# Antibody Fv variants against the TnpV protein

The target was the TnpV protein from Bacillota: MNNPNSPNLTYREIDGLLYPNLNISNKAKVDQQPLGRYGRMAMSYLRDNHPQRFQILLMQGILMETLHNAEQEALERMEQMTEQLLRLRPMPKTDDTLERTRHLNQIKSTAEELVLNDIVLKPR

The starting Fv, numbered sequentially along each chain, was: VH: QVQLVQSGAEVKKPGSSVKVSCKASGGNFRRLKIHWVRQAPGQGLEWMGIIKLRFNRTHYNQRFKGRVTITADESTSTAYMELSSLRSEDTAVYYCAREEGYMTGGPVKIVWGQGTLVTVSS VL: DIVMTQTPLSLSVTPGQPASISCRSSQSVVNKIGVNMLHWYLQKPGQSPQLLIYEASNRASGVPDRFSGSGSGTDFTLKISRVEAEDVGVYYCMQSLEYPYTFGQGTKLEIK

Here is the predicted structure of the unmutated complex.
């Protein structure tokens, strides 16, 4: 039985995942935006590894906000760590575009591993 | 080229509020992080908070909990800091400082505003 | 909060001589990739602060190479190899590892 003072929650499915439809406030507008890659990885991690926590966040109506916050933190940390790692491991002094690209990919891969472990693939 | 220009000095009564503006010119406003730092007369620097415009996120020093609000208006490229429930110990010069995003590949650059004196007196 | 402690609080230097300022944090300011989130600012008389050194040892844009930073973890040092008249002011260390960001108390540098 619905509590008449509780917000009505409906859900939509995107890529096999449930997203709440928030019809009630301007804050719900952010929660309705599609997740980027890190947000989707955080969602899949929670659903697959912490299904009880996933359900709690969903029932509290804060799942999408939590995932968007994780994505934004991940993107910011990626920028910071990529630049910090490039200062520690500077671009090779070469005209070879492929060698410079390999170096950048190595840097970004290292940063992404830390970001995934510290921010994205965590219980919430 | 890259500048921050702050609003002028203000004199306030205890219990009132002040809103200091910080207009950014040059660069991409949406990519900025804007800090607010204050300095009481003859004292050191105290960090108040930050707004990260790319992600529209704020963080506040807990010391000011509930009294500080940091906002921004992209259409005017202006950040604001509002401090409420003013006390005499809030008398200070208030600075904004901008840092640019990390994807430049060059040295970090931080630009400070000229400061805004806020005097709180009975 | 991470407490930043500077020594000395005041320093008088003969022009052309070196100067050294110490900053100690109450806990490590190293992030997970080994970067020291420790920065140095100079506030010249009547001016806003300006960044000198970021991440312990990197000079900011336009900063002369007579300024250098070193240290890691909890102990950091700013060195000026040859003090000039324009170096007068108050030097602050600051950590940006965790909120709230915190400054040291400042070190006033004067010319003898």
């Amino acid at each position: 039985m619905n509590n008449p003072n509780s917000p009505n929650l409906t859900y939509r499915e995107i890529d096999g995942l449930l997203y709440p439809n928030l019809n009630i406030s301007n804050k719900a507008k952010v929660d309705q935006q599609p997740l980027g890659r890190y947000g989707r990885m955080a969602m899949s991690y929670l659903r697959d590894n912490h299904p009880q926590r996933f359900q709690i966040l969903l029932m509290q109506g804060i799942l999408m906000e939590t995932l968007h916050n994780a994505e934004q933190e991940a993107l910011e940390r990626m920028e910071q760590m990529t630049e910090q790692l490039l200062r520690l491991r500077p671009m090779p002094k070469t005209d070879d575009t492929l060698e410079r690209t390999r170096h950048l990919n190595q840097i970004k891969s290292t940063a992404e591993e830390l970001v995934l472990n510290d921010i994205v693939l965590k219980p919430r | 080229q890259v500048q921050l220009v702050q609003s002028g000095a203000e004199v306030k009564k205890p219990g009132s509020s002040v809103k200091v503006s910080c207009k950014a010119s040059g660069g991409n406003f949406r990519r900025l992080k804007i800090h607010w730092v204050r300095q009481a007369p003859g004292q050191g620097l105290e960090w108040m908070g930050i707004i990260k415009l790319r992600f529209n996120r704020t963080h506040y020093n807990q010391r000011f909990k509930g009294r500080v609000t940091i906002t921004a208006d992209e259409s005017t490229s202006t950040a604001y800091m509002e401090l409420s429930s003013l006390r005499s110990e809030d008398t200070a010069v208030y600075y904004c400082a901008r840092e640019e995003g990390y994807m430049t590949g060059g040295p970090v650059k931080i630009v400070w505003g000229q400061g805004t004196l806020v005097t709180v007196s009975s | 909060d991470i407490v930043m402690t500077q020594t000395p609080l005041s320093l008088s230097v003969t022009p052309g001589q070196p100067a050294s300022i110490s900053c100690r944090s109450s806990q490590s300011v190293v992030n997970k990739i080994g970067v020291n989130m420790l920065h140095w600012y100079l506030q010249k008389p009547g001016q806003s602060p300006q960044l000198l050194i970021y991440e312990a040892s990197n000079r900011a844009s336009g900063v002369p190479d007579r300024f250098s930073g070193s240290g890691s973890g909890t102990d950091f040092t700013l060195k000026i190899s040859r003090v000039e008249a324009e170096d007068v002011g108050v030097y602050y260390c600051m950590q940006s590892l965790e909120y709230p960001y915190t400054f040291g108390q400042g070190t006033k540098l004067e010319i003898k």

All structures and outcomes here were predicted by computer, and none was measured in an assay.

## Step 1: light-chain Met37Glu

Met37Glu replaced a methionine in light-chain CDR-L1 that only grazed target Gln80 and Gln84. With this mutation present, the binder's hold was predicted to tighten, and the variant became the working design.

Glu37 hydrogen-bonded to both glutamines, and heavy-chain His59 gained a hydrogen bond to target Glu76. A carboxylate accepts hydrogen bonds from glutamine amides much better than methionine can, which probably explained the gain.

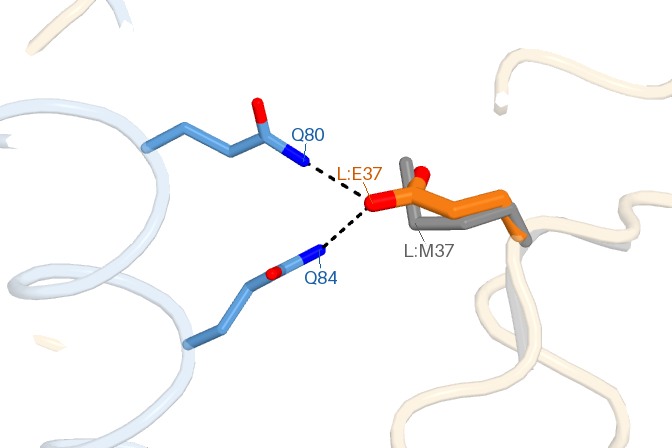
Light-chain Met37Glu, with the old side chain in gray, the new one in orange, and target Gln80 and Gln84 in blue. These views use one predicted model apiece and draw its polar contacts as dashes; a bond that most other predictions lack is treated as absent in the text.

## Step 2: heavy-chain Met103Glu

Met103Glu put an acid in heavy-chain CDR-H3, where methionine had rested against target Glu79 and Thr82. With the working design as the baseline, predicted affinity stayed about level, so Met103 was kept.

Glu103 formed a salt bridge with target Lys108, which may have just offset the lost packing.

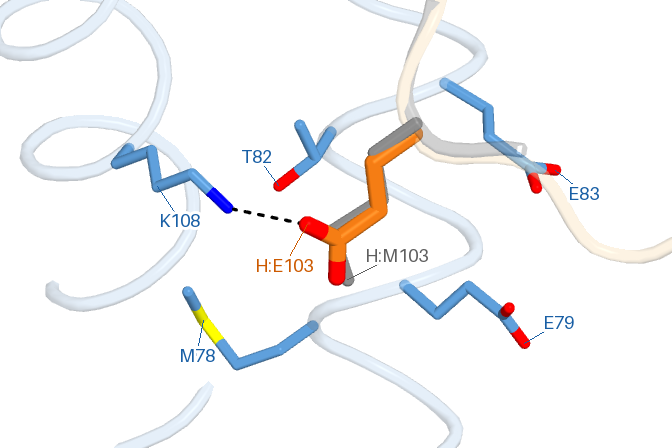
Heavy-chain Met103Glu with target Met78, Glu79, Thr82, Glu83 and Lys108.

## Step 3: heavy-chain His59Lys

His59Lys changed the heavy-chain CDR-H2 histidine that hydrogen-bonded to target Glu76. Versus the working design, the variant was predicted to bind about equally well, and it was set aside.

Lys59 found no lasting partner on the target. The histidine's hydrogen bond therefore seemed to contribute little.

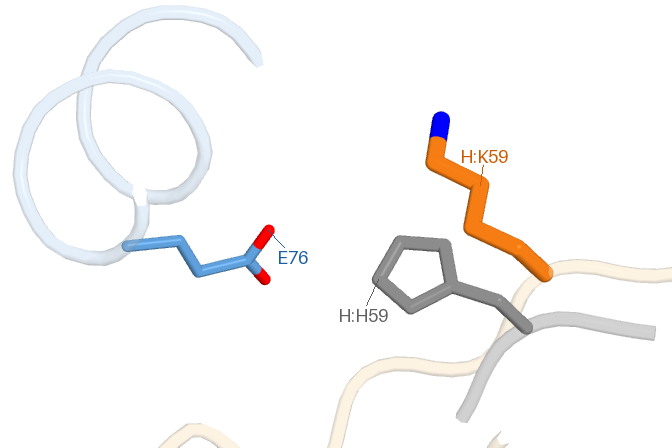
Heavy-chain His59Lys with target Glu76.

## Step 4: light-chain Glu55Tyr

Glu55Tyr replaced a light-chain CDR-L2 glutamate that hydrogen-bonded to target Gln84 and formed a salt bridge with target Arg87. The mutation was predicted to be detrimental to binding, so Glu55 stayed.

Tyr55 kept a hydrogen bond to Gln84 and lay against both target residues. The neutral ring's packing apparently could not make up for the lost charge pairing.

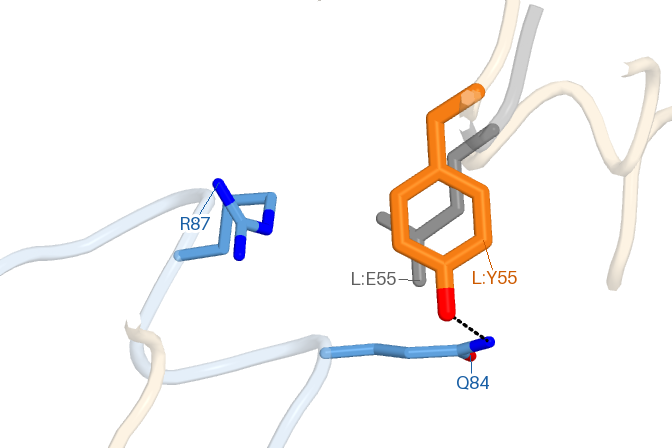
Light-chain Glu55Tyr with target Gln84 and Arg87.

## Step 5: heavy-chain Met103Asp

Met103Asp placed a short acid at the heavy-chain position that packed against target Glu79 and Thr82. With it present, the binder's grip was expected to remain much the same, and the working design did not change.

Asp103 only brushed target Glu83. Losing the packing cost little even without a new salt bridge, suggesting that this side chain mattered little to begin with.

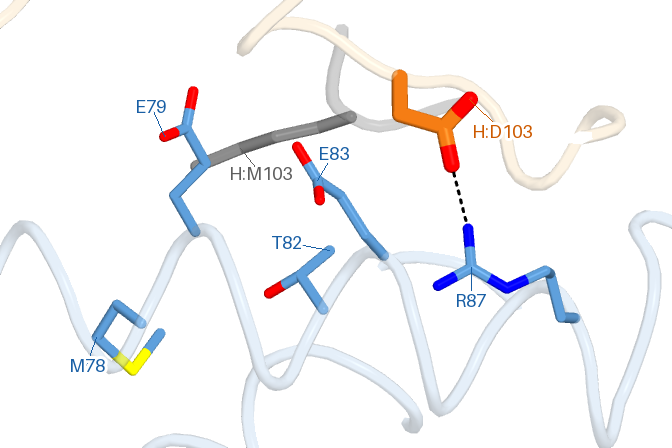
Heavy-chain Met103Asp with target Met78, Glu79, Thr82, Glu83 and Arg87.

## Step 6: heavy-chain Gly106Asp

Gly106Asp added a side chain in heavy-chain CDR-H3, where the glycine backbone hydrogen-bonded to target Arg87. Computed affinity stayed near that of the working design, and the glycine was retained.

Asp106 made only glancing contact with Arg87. Putting an acid near an arginine did not produce a salt bridge, and the backbone bond appeared dispensable.

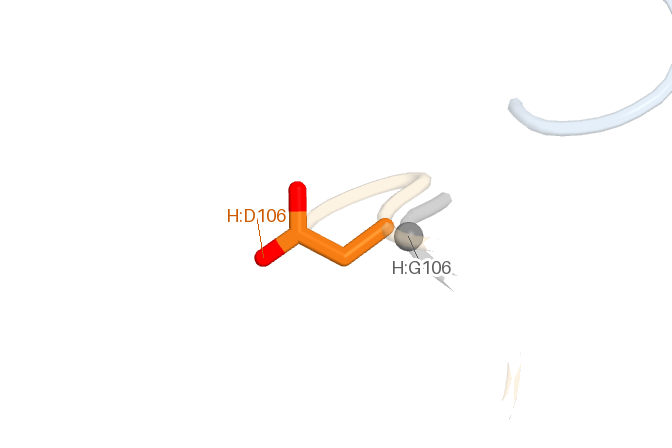
Heavy-chain Gly106Asp, with no target residue close enough to draw.

## Step 7: heavy-chain Phe55Arg

Phe55Arg replaced a heavy-chain CDR-H2 ring that lay against target Leu75, Glu76 and Glu79. The variant was modelled as about as good a binder as the working design and was not carried forward.

Arg55 packed against target Gln72 and Leu75 and formed a salt bridge with Glu79, while heavy-chain His59 lost its bond to target Glu76. Arginine's long stem and charged tip plausibly made an even trade for the ring.

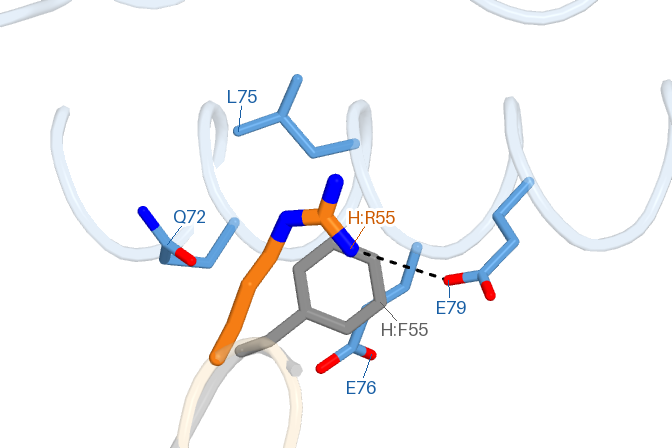
Heavy-chain Phe55Arg with target Gln72, Leu75, Glu76 and Glu79.

## Step 8: light-chain Lys32Asn

Lys32Asn removed a light-chain CDR-L1 lysine that met target Asp118 through packing and a salt bridge. The mutation was predicted to be roughly neutral for binding, and Lys32 remained.

Asn32 hydrogen-bonded to the same aspartate, so an uncharged polar partner seemed sufficient there.

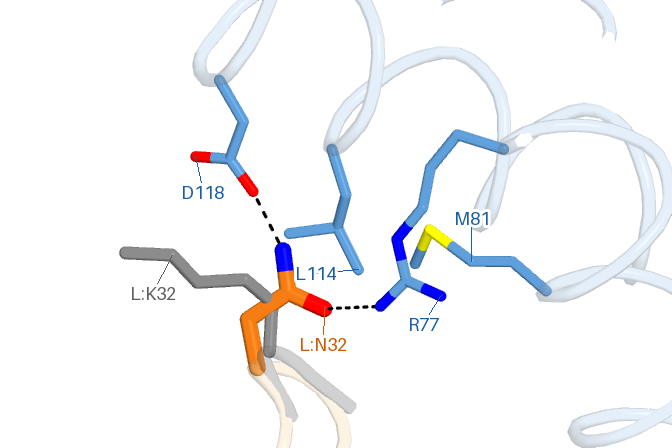
Light-chain Lys32Asn with target Arg77, Met81, Leu114 and Asp118.

## Step 9: heavy-chain Arg57Asn

Arg57Asn shortened a heavy-chain CDR-H2 residue that packed against target Gln72 and Glu76 and formed a salt bridge with the latter. With asparagine there, the binder's hold was predicted to loosen, so Arg57 was kept.

Asn57 scarcely reached Glu76, and heavy-chain Phe55 lost its packing against target Glu79. This acidic stretch of helix probably called for arginine's charge, its reach, or both.

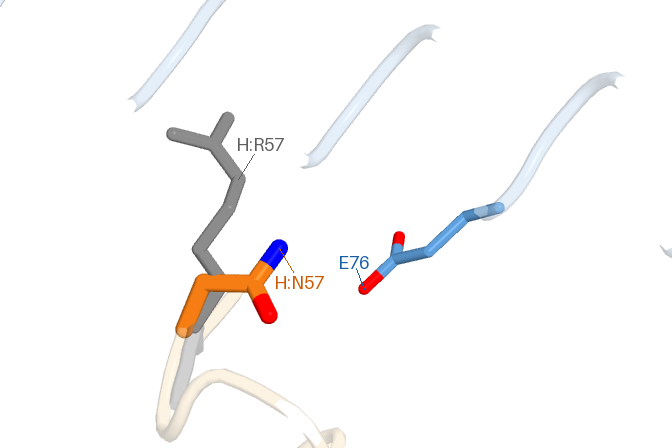
Heavy-chain Arg57Asn with target Glu76, the old binder overlaid on the new pose.

## Step 10: heavy-chain Lys33Arg

Lys33Arg exchanged a heavy-chain CDR-H1 lysine that only skimmed target Glu79 and Glu83. Relative to the working design, the mutation raised predicted affinity, and it was carried forward alongside light-chain Glu37.

Arg33 formed salt bridges with both glutamates, although light-chain Tyr54 stopped packing against target Arg87. Since the charge was unchanged, the likely advantage was geometry: the longer side chain and broad guanidinium group could span acids a helical turn apart.

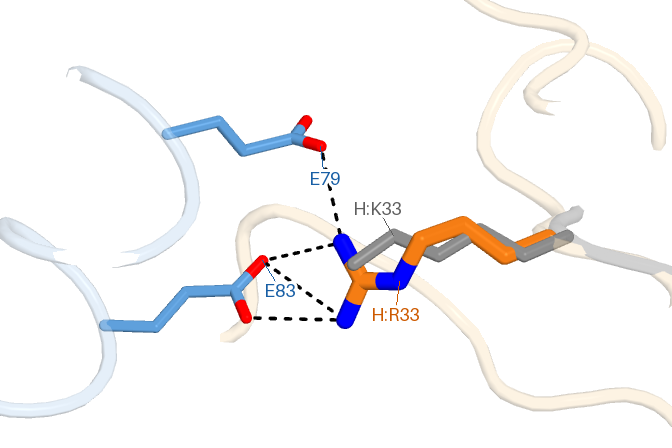
Heavy-chain Lys33Arg with target Glu79 and Glu83.

## Step 11: heavy-chain Gly106Glu

Gly106Glu replaced the heavy-chain glycine that by then only grazed target Arg87. Versus the updated working design, the variant was predicted to be a comparable binder, and it was not adopted.

Glu106 likewise made little contact with Arg87. Like aspartate, it formed no salt bridge, which probably explained the lack of benefit.

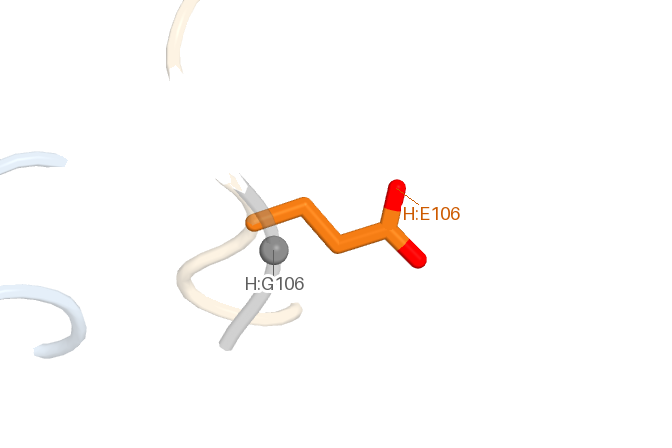
Heavy-chain Gly106Glu, with no target residue near enough to show.

## Step 12: heavy-chain Gly101Ser

Gly101Ser added a small polar side chain in heavy-chain CDR-H3, where glycine had faint contact with target Glu79 and Glu83. Its computed effect on binding was about neutral, so Gly101 stayed.

Ser101 packed against Glu79 and hydrogen-bonded to it, and the backbone of heavy-chain Gly106 regained its bond to target Arg87. The contacts did not explain why these additions brought no gain.

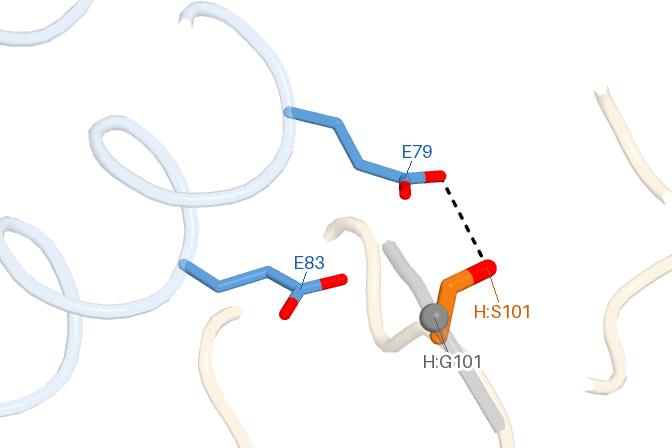
Heavy-chain Gly101Ser with target Glu79 and Glu83.

## Step 13: light-chain Glu55Leu

Glu55Leu put a hydrophobic residue in place of the light-chain glutamate that bonded to target Gln84 and Arg87. With leucine present, the binder's hold was predicted to loosen sharply, and the mutation was dropped.

Leu55 hardly touched either residue. Tyrosine had at least offered packing and a hydrogen bond, whereas leucine supplied neither and also lacked the salt bridge, which likely accounted for the larger penalty.

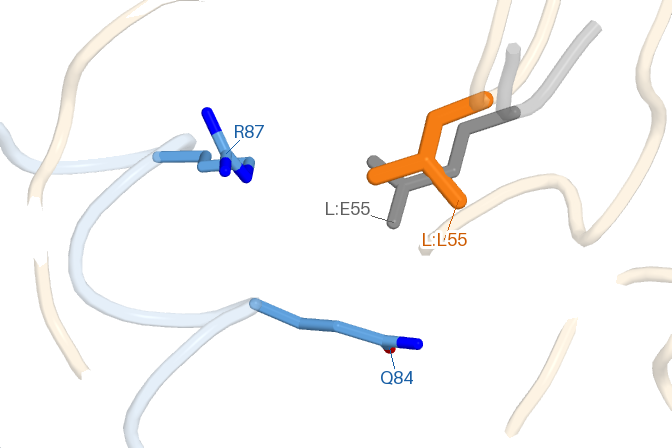
Light-chain Glu55Leu with target Gln84 and Arg87.

## Step 14: light-chain Val35Ile

Val35Ile enlarged a light-chain CDR-L1 residue that sat against target Gln84. Modelled affinity remained near the working design's baseline, and Val35 was retained.

Ile35 kept that contact and reached target Leu88, while light-chain Lys32 gained packing against target Met81. The site apparently had room for the extra carbon but little need for it.

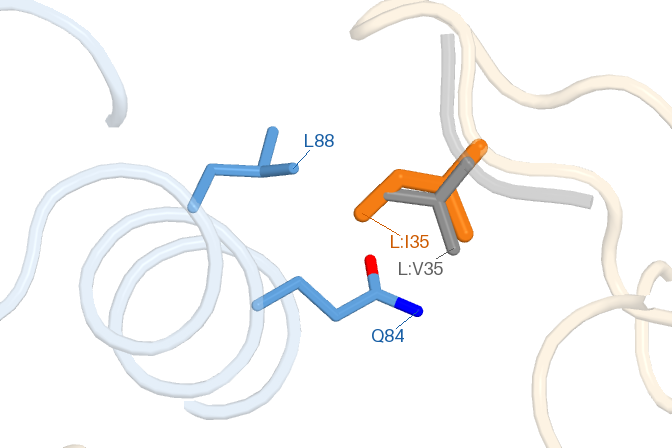
Light-chain Val35Ile with target Gln84 and Leu88.

## Step 15: heavy-chain Tyr102Asn

Tyr102Asn replaced a heavy-chain CDR-H3 tyrosine whose backbone hydrogen-bonded to target Glu83. Versus the working design, the variant was predicted to be the stronger binder, and it took over that role.

Asn102 made the same backbone bond, so the contacts did not explain the improvement. A smaller polar residue may have suited the loop's conformation, but that remained a guess.

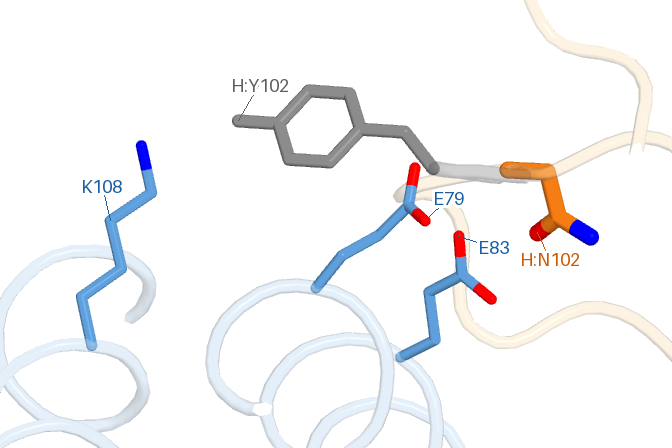
Heavy-chain Tyr102Asn with target Glu79, Glu83 and Lys108.

## Step 16: heavy-chain Arg33Lys

Arg33Lys returned lysine to the heavy-chain position where arginine bridged target Glu79 and Glu83. With the working design as the baseline, the mutation lowered predicted affinity, so Arg33 stayed.

Lys33 kept the salt bridge to Glu83 but not to Glu79. This supported the inference from step 10 that spanning both acids mattered.

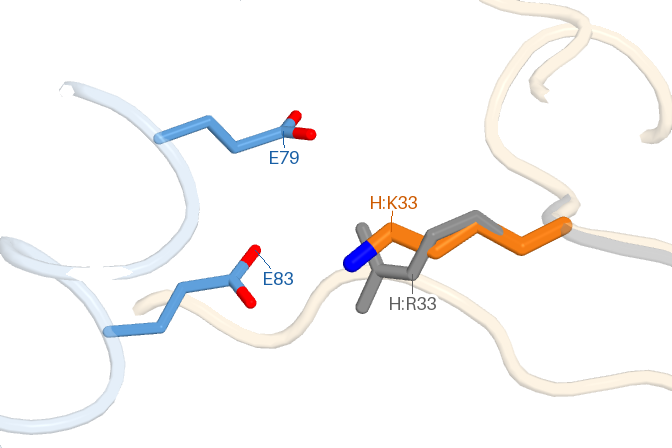
Heavy-chain Arg33Lys with target Glu79 and Glu83, the old binder overlaid on the new pose.

## Step 17: light-chain Glu37Tyr

Glu37Tyr replaced the light-chain glutamate that hydrogen-bonded to target Gln80 and Gln84. Compared with the working design, the variant was predicted to be the weaker binder, and Glu37 was kept.

Tyr37 packed against both glutamines but hydrogen-bonded only to Gln84. That target residue also lost its packing with light-chain Ile33 and its hydrogen bond with light-chain Glu55. Like methionine, tyrosine left Gln80 without this position's hydrogen bond, and its bulk probably disturbed the neighbours too.

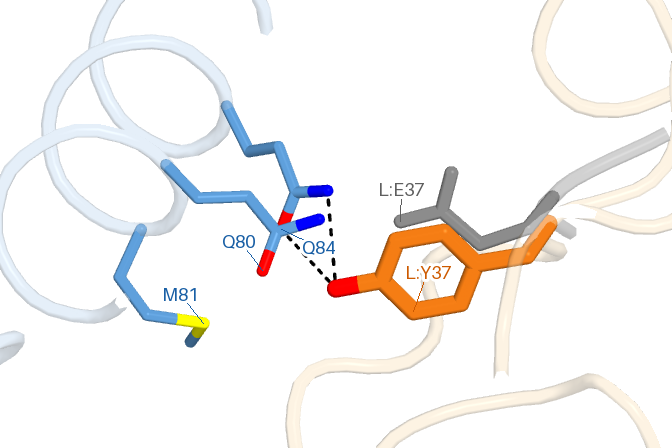
Light-chain Glu37Tyr with target Gln80, Met81 and Gln84.

## The final design and what this target wants

The best design combined light-chain Met37Glu with heavy-chain Lys33Arg and Tyr102Asn. It had a confidently modelled interface and was predicted to bind far better than the start.

Its sequence was: VH: QVQLVQSGAEVKKPGSSVKVSCKASGGNFRRLRIHWVRQAPGQGLEWMGIIKLRFNRTHYNQRFKGRVTITADESTSTAYMELSSLRSEDTAVYYCAREEGNMTGGPVKIVWGQGTLVTVSS VL: DIVMTQTPLSLSVTPGQPASISCRSSQSVVNKIGVNELHWYLQKPGQSPQLLIYEASNRASGVPDRFSGSGSGTDFTLKISRVEAEDVGVYYCMQSLEYPYTFGQGTKLEIK

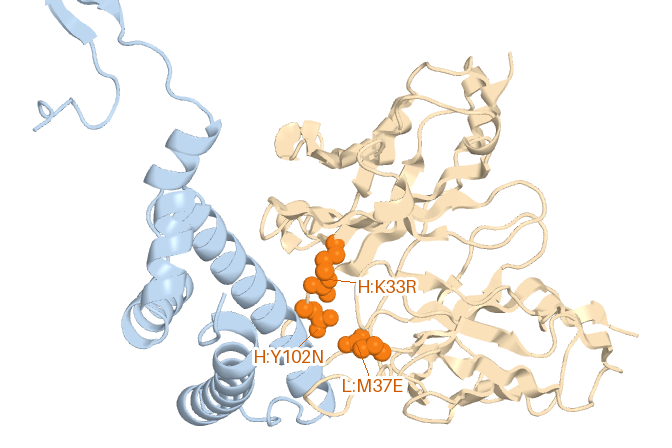
The whole final complex, with the target in pale blue, the binder in pale orange, and side chains that differ from the start as orange spheres.

The predictions favored long basic side chains on the heavy chain, facing target Glu76, Glu79 and Glu83. Heavy-chain Arg33 outperformed lysine, and Arg57 outperformed asparagine. Heavy-chain Lys52 and Arg54 also formed salt bridges with this patch but were never varied. At heavy-chain position 102, asparagine was favored over tyrosine for unclear reasons.

On the light chain, the predictions favored glutamate at position 37, hydrogen-bonding to target Gln80 and Gln84, and at position 55, engaging target Gln84 and Arg87. They argued against trading these acids for aromatic or hydrophobic residues, above all leucine at 55.

Heavy-chain positions 55, 59, 101, 103 and 106 and light-chain positions 32 and 35 tolerated the mutations tried without improving. Extra contacts there did little for predicted binding, which depended more on matching charge and hydrogen-bond geometry along the target helix from Glu76 to Arg87.